Q: What is the target, and where does the binder sit?

A: The target is a DUF3795 domain-containing protein. A nanobody is modelled against a mostly helical patch near its C-terminus.

Q: Here is the target sequence: MTDEEIKESIAPCGLCCETCFAHVDGDIRTLSLKLKEKLGNFHLNAKRFETLLENPIFSKYPDFKEMLDYFAAENCRGCRNEQCKLFRNCGIRKCHQEKQIDFCYQCDRFPCEKTNFDPGLHKAWVIINEKIRTIGIEPYCQGARTRCRYP

And here is the starting nanobody: EVQLVESGGGVVQPGGSLRLSCAASGFTISDYTMYWYRQAAGIERELIASIFLDGRIYYVDSVKGRFTISRDNSENTMYLQMNSLRAEDTGLYYCAALDVSDVNGPLSPPDYWGQGTLVTVSS

Folding the sequences together gives this model.
Amino acid sequence: MTDEEIKESIAPCGLCCETCFAHVDGDIRTLSLKLKEKLGNFHLNAKRFETLLENPIFSKYPDFKEMLDYFAAENCRGCRNEQCKLFRNCGIRKCHQEKQIDFCYQCDRFPCEKTNFDPGLHKAWVIINEKIRTIGIEPYCQGARTRCRYP
Amino acid sequence: EVQLVESGGGVVQPGGSLRLSCAASGFTISDYTMYWYRQAAGIERELIASIFLDGRIYYVDSVKGRFTISRDNSENTMYLQMNSLRAEDTGLYYCAALDVSDVNGPLSPPDYWGQGTLVTVSS
């Protein structure tokens, strides 16, 4: 992989954008767009099938469609391009711009508490970046891209 | 069989000290990143200290300067020296181990956990 390909897949914090539910170029959004296209106006058929096939599962289609529309939306363009809209207090973008570094594992102050992460994300962040330091960014990226993001 | 066994917990007054031990069997602790976590009642476990594979040591700010993590590879045991204890340090303390070199290993939780040892700081 090129350095640019890795930076497109892995956020400055070490999380994988390619598998993230929110990233505009991520797998979940890409698949959601395809599914949304294939379903088209299925909401009309869902109402019909609930009665015709006597299956109440179809009554859940409006909620499913709302979630599908959310996954297909443009929720995140990447932390290298904009301040995070999901974790609005995240300090990483500003820190990386000031220090001119690409990843937290490269910082001589890692681990730190300037991220403003909640305790759960903080502990994951420490694990992720120590793994990157140990096995290298490219093997980490290859592994992260191929696994279930939310196991 | 892999096992982590914590010991050394107890009841102590504020300002007091405790030394926790984490004895490992079934694996060599120097091959793993080792962690101490704590869990207060009603709260998710939080990372408090780590010894990374390269020997670097990390503490969260709330314990830095008061707690000291160390390990004795010949005894396959990790320690947490806790000084200047405060009421907010009360909780279950867990040691944990993660093989960070495993490309396909978990990204979040450590591979192995102990059962926990209770620390109570009260007057």

How are variants judged?

A: Structures and outcomes alike come from computational prediction, with no assay behind them. Each variant is compared with the parent sequence, meaning the best design so far. Numbering is sequential along each chain and follows no antibody scheme.

Q: What does Leu98→Trp/Leu107→Trp do in CDR3?

A: Predicted affinity falls sharply. Leu98 rests on target Ile127, while Leu107 grazes target Ala124 and Ile128. The variant cannot be placed reliably. Crowding is plausible, but either tryptophan could be responsible.

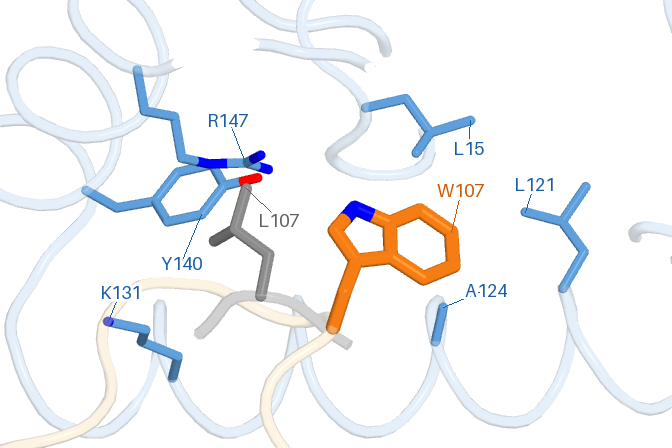
Leu107→Trp near target Ala124, Lys131 and Tyr140, with the old side chain gray, the new one orange and target residues blue. The close-ups each come from a single predicted structure, whose polar contacts are dashed; the text counts only contacts that most of the models share.

Q: And Ser101→Arg, also in CDR3?

A: Predicted affinity rises, and this becomes the parent sequence. Both side chains only brush target Thr134 and Ile135, so local contacts do not explain the gain. Elsewhere, binder Leu53 gains a backbone hydrogen bond to target Glu130 and binder Leu107 meets target Tyr140, while losses include binder Arg56's salt bridge to Glu130.

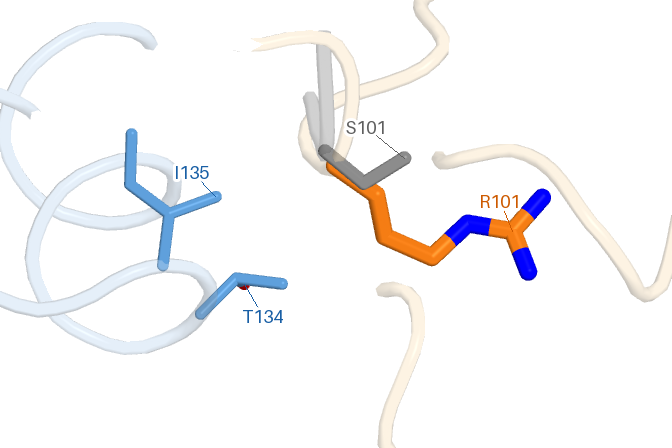
Ser101→Arg beside target Thr134 and Ile135.

Q: How about Phe52→Tyr/Asn104→Asp?

A: The pair is predicted to be strongly deleterious. Phe52 in CDR2 lies against target Pro111, Val126 and Glu130, whereas Asn104 in CDR3 hardly reaches target Arg147. No dependable complex emerges to show whether the added hydroxyl or the new charge is at fault.

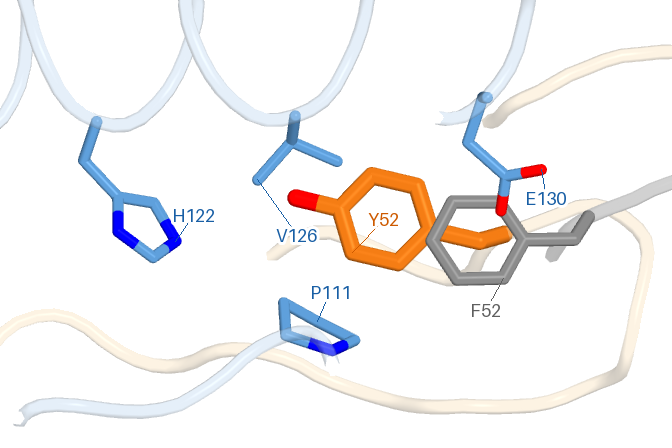
Phe52→Tyr among target Pro111, His122, Val126 and Glu130.

Q: What happens with Pro106→Phe in CDR3?

A: Predicted affinity decreases steeply. Pro106 makes a backbone hydrogen bond to target Lys131, and with phenylalanine the binding mode is uncertain. Proline's rigid ring may shape the loop for that bond.

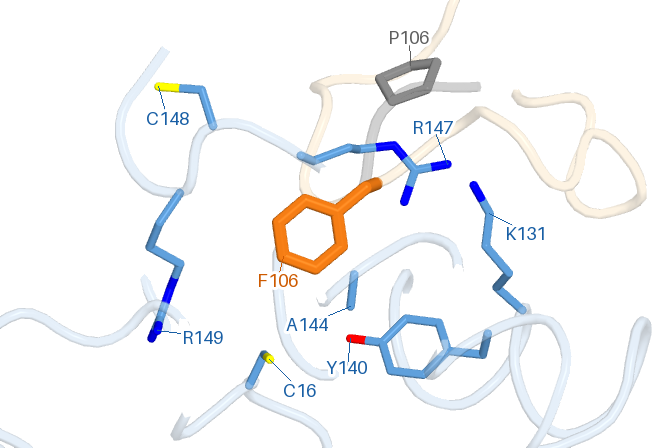
Pro106→Phe laid onto the parent's pose, near target Lys131, Tyr140 and Ala144.

Q: And Thr33→Asp/Val103→Ile?

A: This variant is much less likely to bind, by the model. Thr33 in CDR1 hydrogen-bonds to target Glu130, and Val103 in CDR3 has a backbone hydrogen bond to target Arg147. The new contacts are unresolved. Aspartate could repel Glu130, though its effect is not isolated.

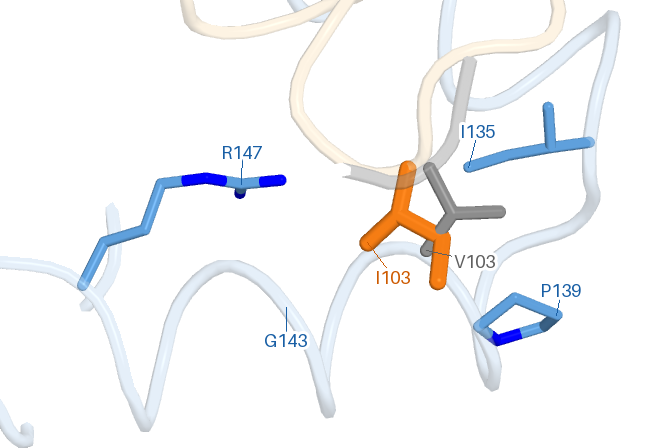
Val103→Ile laid onto the parent's pose, near target Ile135 and Arg147.

Q: What about Leu98→Trp/Asn104→Leu?

A: The predicted effect is strongly negative. Leu98's contact with target Ile127 and Asn104's slight touch on target Arg147 give way to an unreliable complex. Both variants carrying Trp98 fare badly, suggesting limited room there.

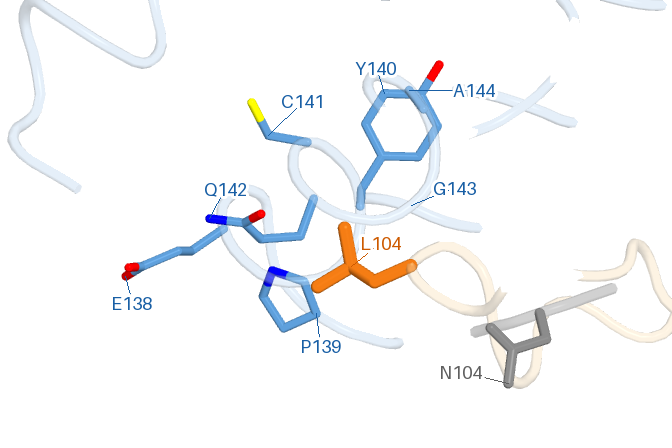
Asn104→Leu laid onto the parent's pose, near target Pro139, Tyr140 and Gly143.

Q: How does Tyr58→Met in CDR2 fare?

A: Predicted affinity falls a long way. Tyr58 leans on target Pro111 and hydrogen-bonds to target Glu113 and His122. Methionine offers neither ring nor hydroxyl, which may be why no convincing arrangement forms.

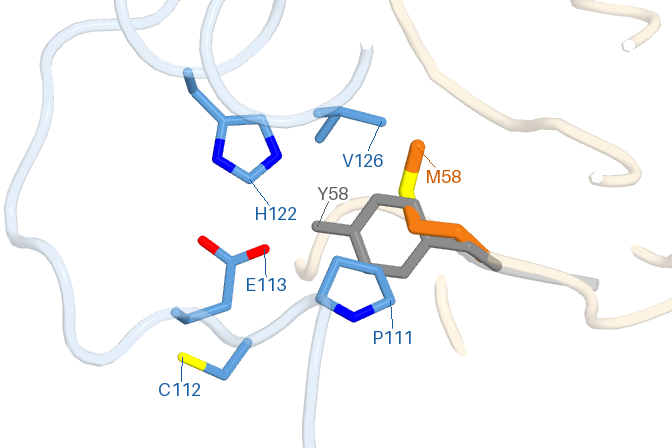
Tyr58→Met beside target Pro111, Glu113 and His122.

Q: What comes of Thr33→Ser/Leu107→Trp?

A: Predicted affinity increases, and both swaps join the parent sequence. Ser33 keeps the hydrogen bond to target Glu130. Leu107 lies against target Tyr140, Ala144 and Arg147, while the broader tryptophan spans Lys131, Tyr140, Gly143 and Arg147. Binder Arg56 also regains its salt bridge. The indole plausibly suits these aromatic and long cationic side chains, although serine may share the credit.

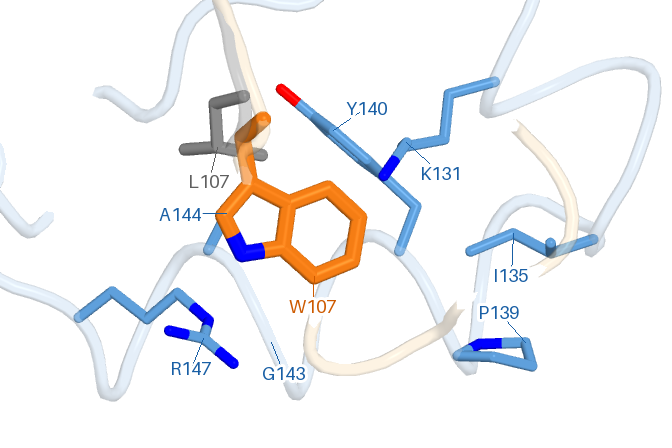
Leu107→Trp among target Lys131, Tyr140, Gly143 and Arg147.

Q: And Phe52→Tyr/Val100→Ile?

A: By the model, binding becomes far less likely. Phe52 covers target Pro111, Val126 and Glu130, and Val100 in CDR3 sits against target Glu130 and Thr134. The variant has no trustworthy placement. Tyr52 is again suspect, but it never appears alone.

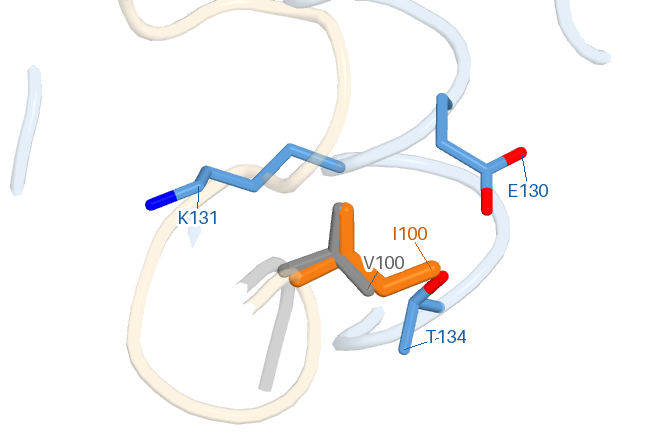
Val100→Ile laid onto the parent's pose, near target Glu130, Lys131 and Thr134.

Q: What does Arg56→Tyr/Tyr58→Asp do in CDR2?

A: Predicted affinity decreases greatly. The swaps remove Arg56's charge, which pairs with target Glu130, and Tyr58's ring and hydroxyl, which engage target Pro111, Glu113 and His122. The resulting geometry is uncertain, but a more negative CDR2 probably suits this acidic stretch poorly.

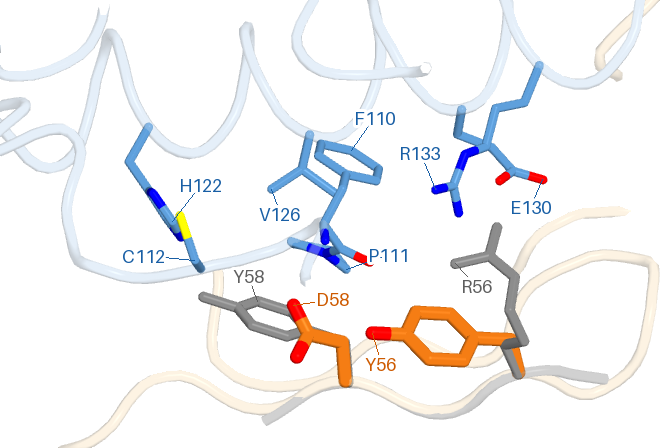
Arg56→Tyr/Tyr58→Asp laid onto the parent's pose, near target Pro111, His122 and Glu130.

Q: How about Pro106→Tyr/Pro110→Val in CDR3?

A: The predicted effect is negative. Tyr106 lies against target Tyr140 and Ala144, in place of proline's backbone hydrogen bond to target Lys131. Val110 only skims target Ile127, where Pro110 sits closely, and binder Arg45 loses its backbone bond to target Lys123. The new packing apparently fails to repay these losses.

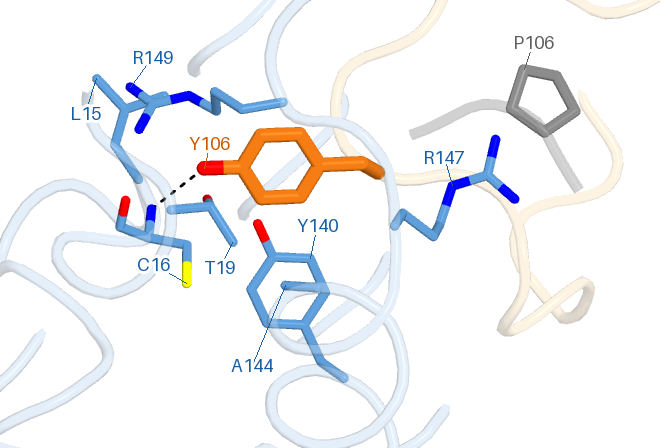
Pro106→Tyr near target Tyr140 and Ala144, with the old binder laid onto the new pose.

Q: And Arg101→Trp/Pro110→Ala?

A: Together they are predicted to be highly deleterious. Arg101 is at the fringe, by target Thr134 and Ile135, while Pro110 presses on target Ile127. The variant's contacts cannot be assigned. Both variants lacking Pro110 do worse, hinting that it matters, though each carries another swap.

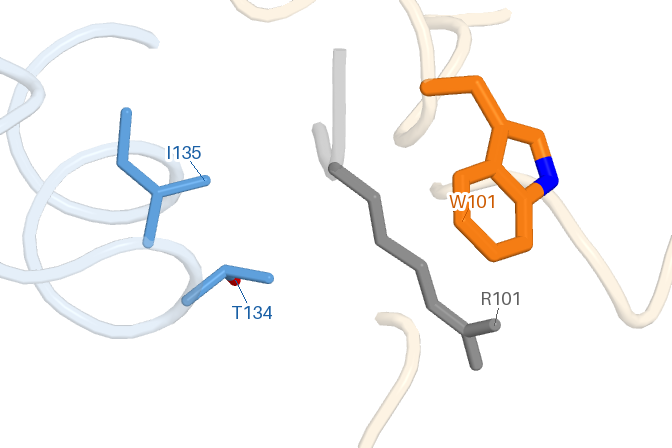
Arg101→Trp laid onto the parent's pose, near target Thr134 and Ile135.

Q: What happens with Leu53→Arg/Leu98→Glu?

A: There is a large fall in predicted affinity. Leu53 in CDR2 scarcely meets target Glu130 and Thr134, and Leu98 contacts target Ile127. No reliable structure results. Burying a carboxylate against isoleucine would be costly, but the arginine may contribute too.

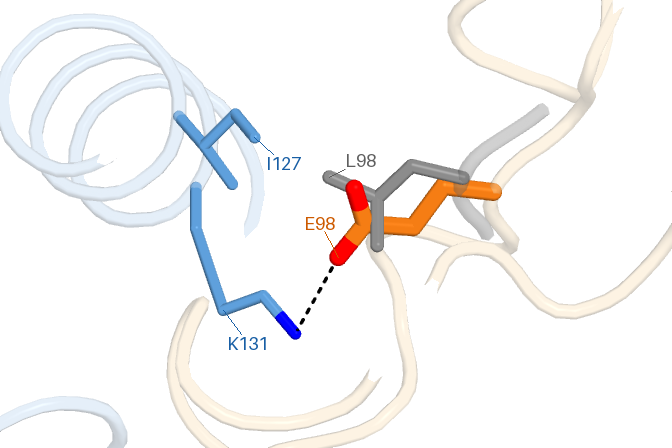
Leu98→Glu beside target Ile127 and Lys131.

Q: What about Asp102→Trp in CDR3?

A: Predicted affinity falls steeply. Asp102 has a backbone hydrogen bond to target Lys131, which tryptophan merely grazes. The interface rearranges: binder Val103 replaces binder Tyr35 on target Ile127, and binder Glu44 and Arg56 lose their salt bridges to target Lys123 and Glu130. The bulky ring may reshape the loop.

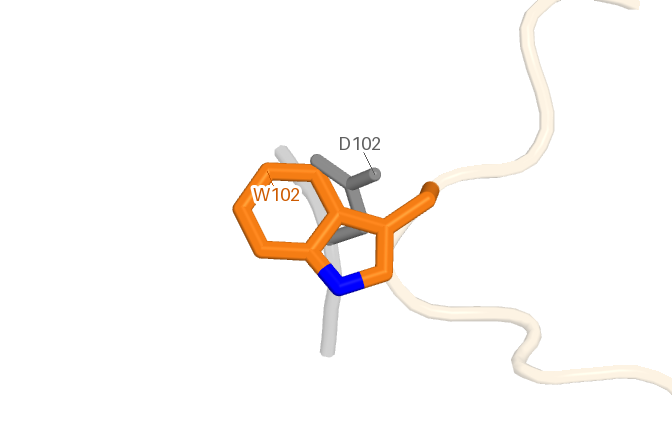
Asp102→Trp, with no target residue near enough to be drawn.

Q: And Arg101→Ser/Trp107→Met?

A: This variant is less likely to bind, by the model. Position 101 stays peripheral. Met107 settles on target Ala124 and Ile128, away from tryptophan's patch around target Tyr140, and binder Pro106 loses its bond to target Lys131. Both swaps remove residues from earlier gains, so either could account for the decline.

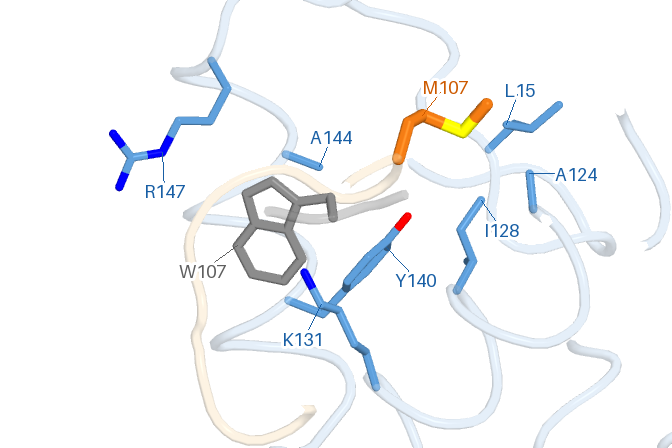
Trp107→Met among target Ala124, Ile128, Lys131 and Tyr140.

Q: How does Asp99→Ala/Ser108→Asn in CDR3 fare?

A: Its predicted effect is severely negative. Asp99 only brushes target Lys131, as Ser108 does target Ala124 and Ile127, yet the variant finds no clear docking position. Such light contacts do not explain the result.

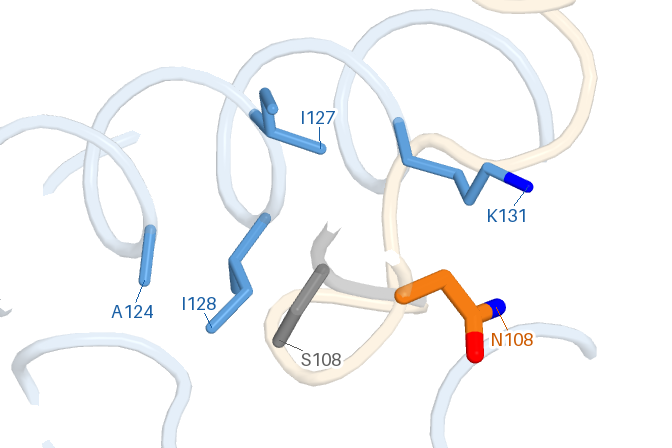
Ser108→Asn laid onto the parent's pose, near target Ala124 and Ile127.

Q: What does Leu98→Val/Pro109→Asp do in CDR3?

A: Predicted affinity rises, and both swaps are kept. The smaller Val98 preserves the nonpolar contact with target Ile127. Pro109 has no steady partner, whereas Asp109 forms a salt bridge with target Lys123. Binder Glu44 and Arg45 release that lysine, and binder Glu44 and Glu46 settle against target Pro119. The new charge pair may drive the gain, but neither swap is isolated.

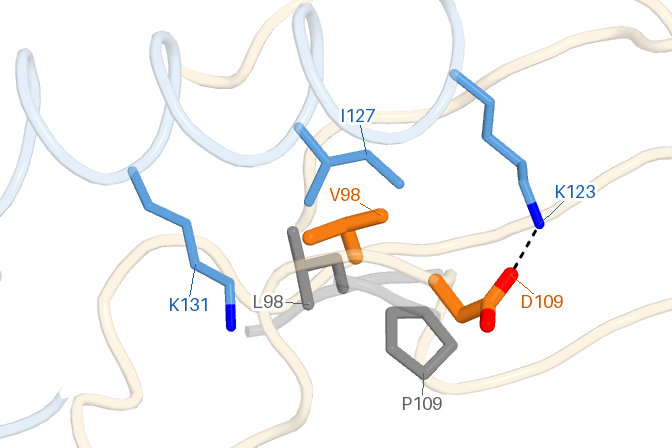
Leu98→Val/Pro109→Asp beside target Lys123, Ile127 and Lys131.

Q: Which design is best overall?

A: The one carrying Thr33→Ser/Leu98→Val/Ser101→Arg/Leu107→Trp/Pro109→Asp. Its predicted affinity is far above the starting nanobody's, and its interface is modelled with confidence.

Its sequence is: EVQLVESGGGVVQPGGSLRLSCAASGFTISDYSMYWYRQAAGIERELIASIFLDGRIYYVDSVKGRFTISRDNSENTMYLQMNSLRAEDTGLYYCAAVDVRDVNGPWSDPDYWGQGTLVTVSS

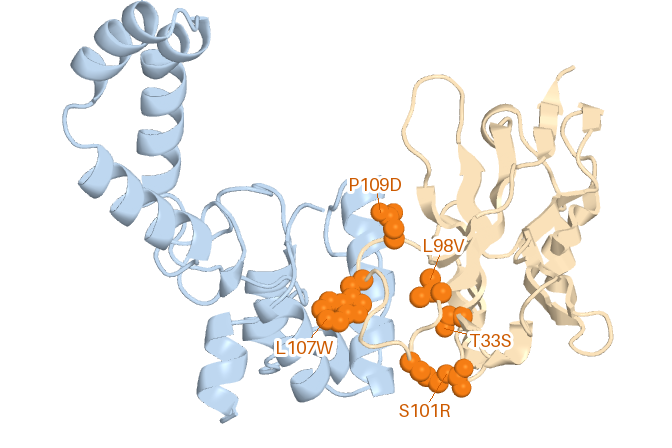
The whole final complex, with the target pale blue, the binder pale orange and side chains that differ from the start as orange spheres.

Q: What does this target want from a binder?

A: In CDR3, the predictions favor compact nonpolar residues, Val98 and Pro110, against target Ile127, and a broad aromatic at 107 by target Tyr140 and Arg147. They also favor an acid at 109 facing target Lys123, with Asp102 and Pro106 preserving backbone bonds to target Lys131. Binder Arg101 helps for unclear reasons.

In the other loops, they favor a small hydroxyl residue at 33 and arginine at 56 for target Glu130, with binder Phe52 and Tyr58 over target Pro111.

They disfavor bulky aromatics at binder positions 102 and 106, and replacing Tyr58. On the weaker evidence of paired swaps, they also argue against tryptophan or glutamate at 98, tyrosine at 52, aspartate at 33 and losing Pro110.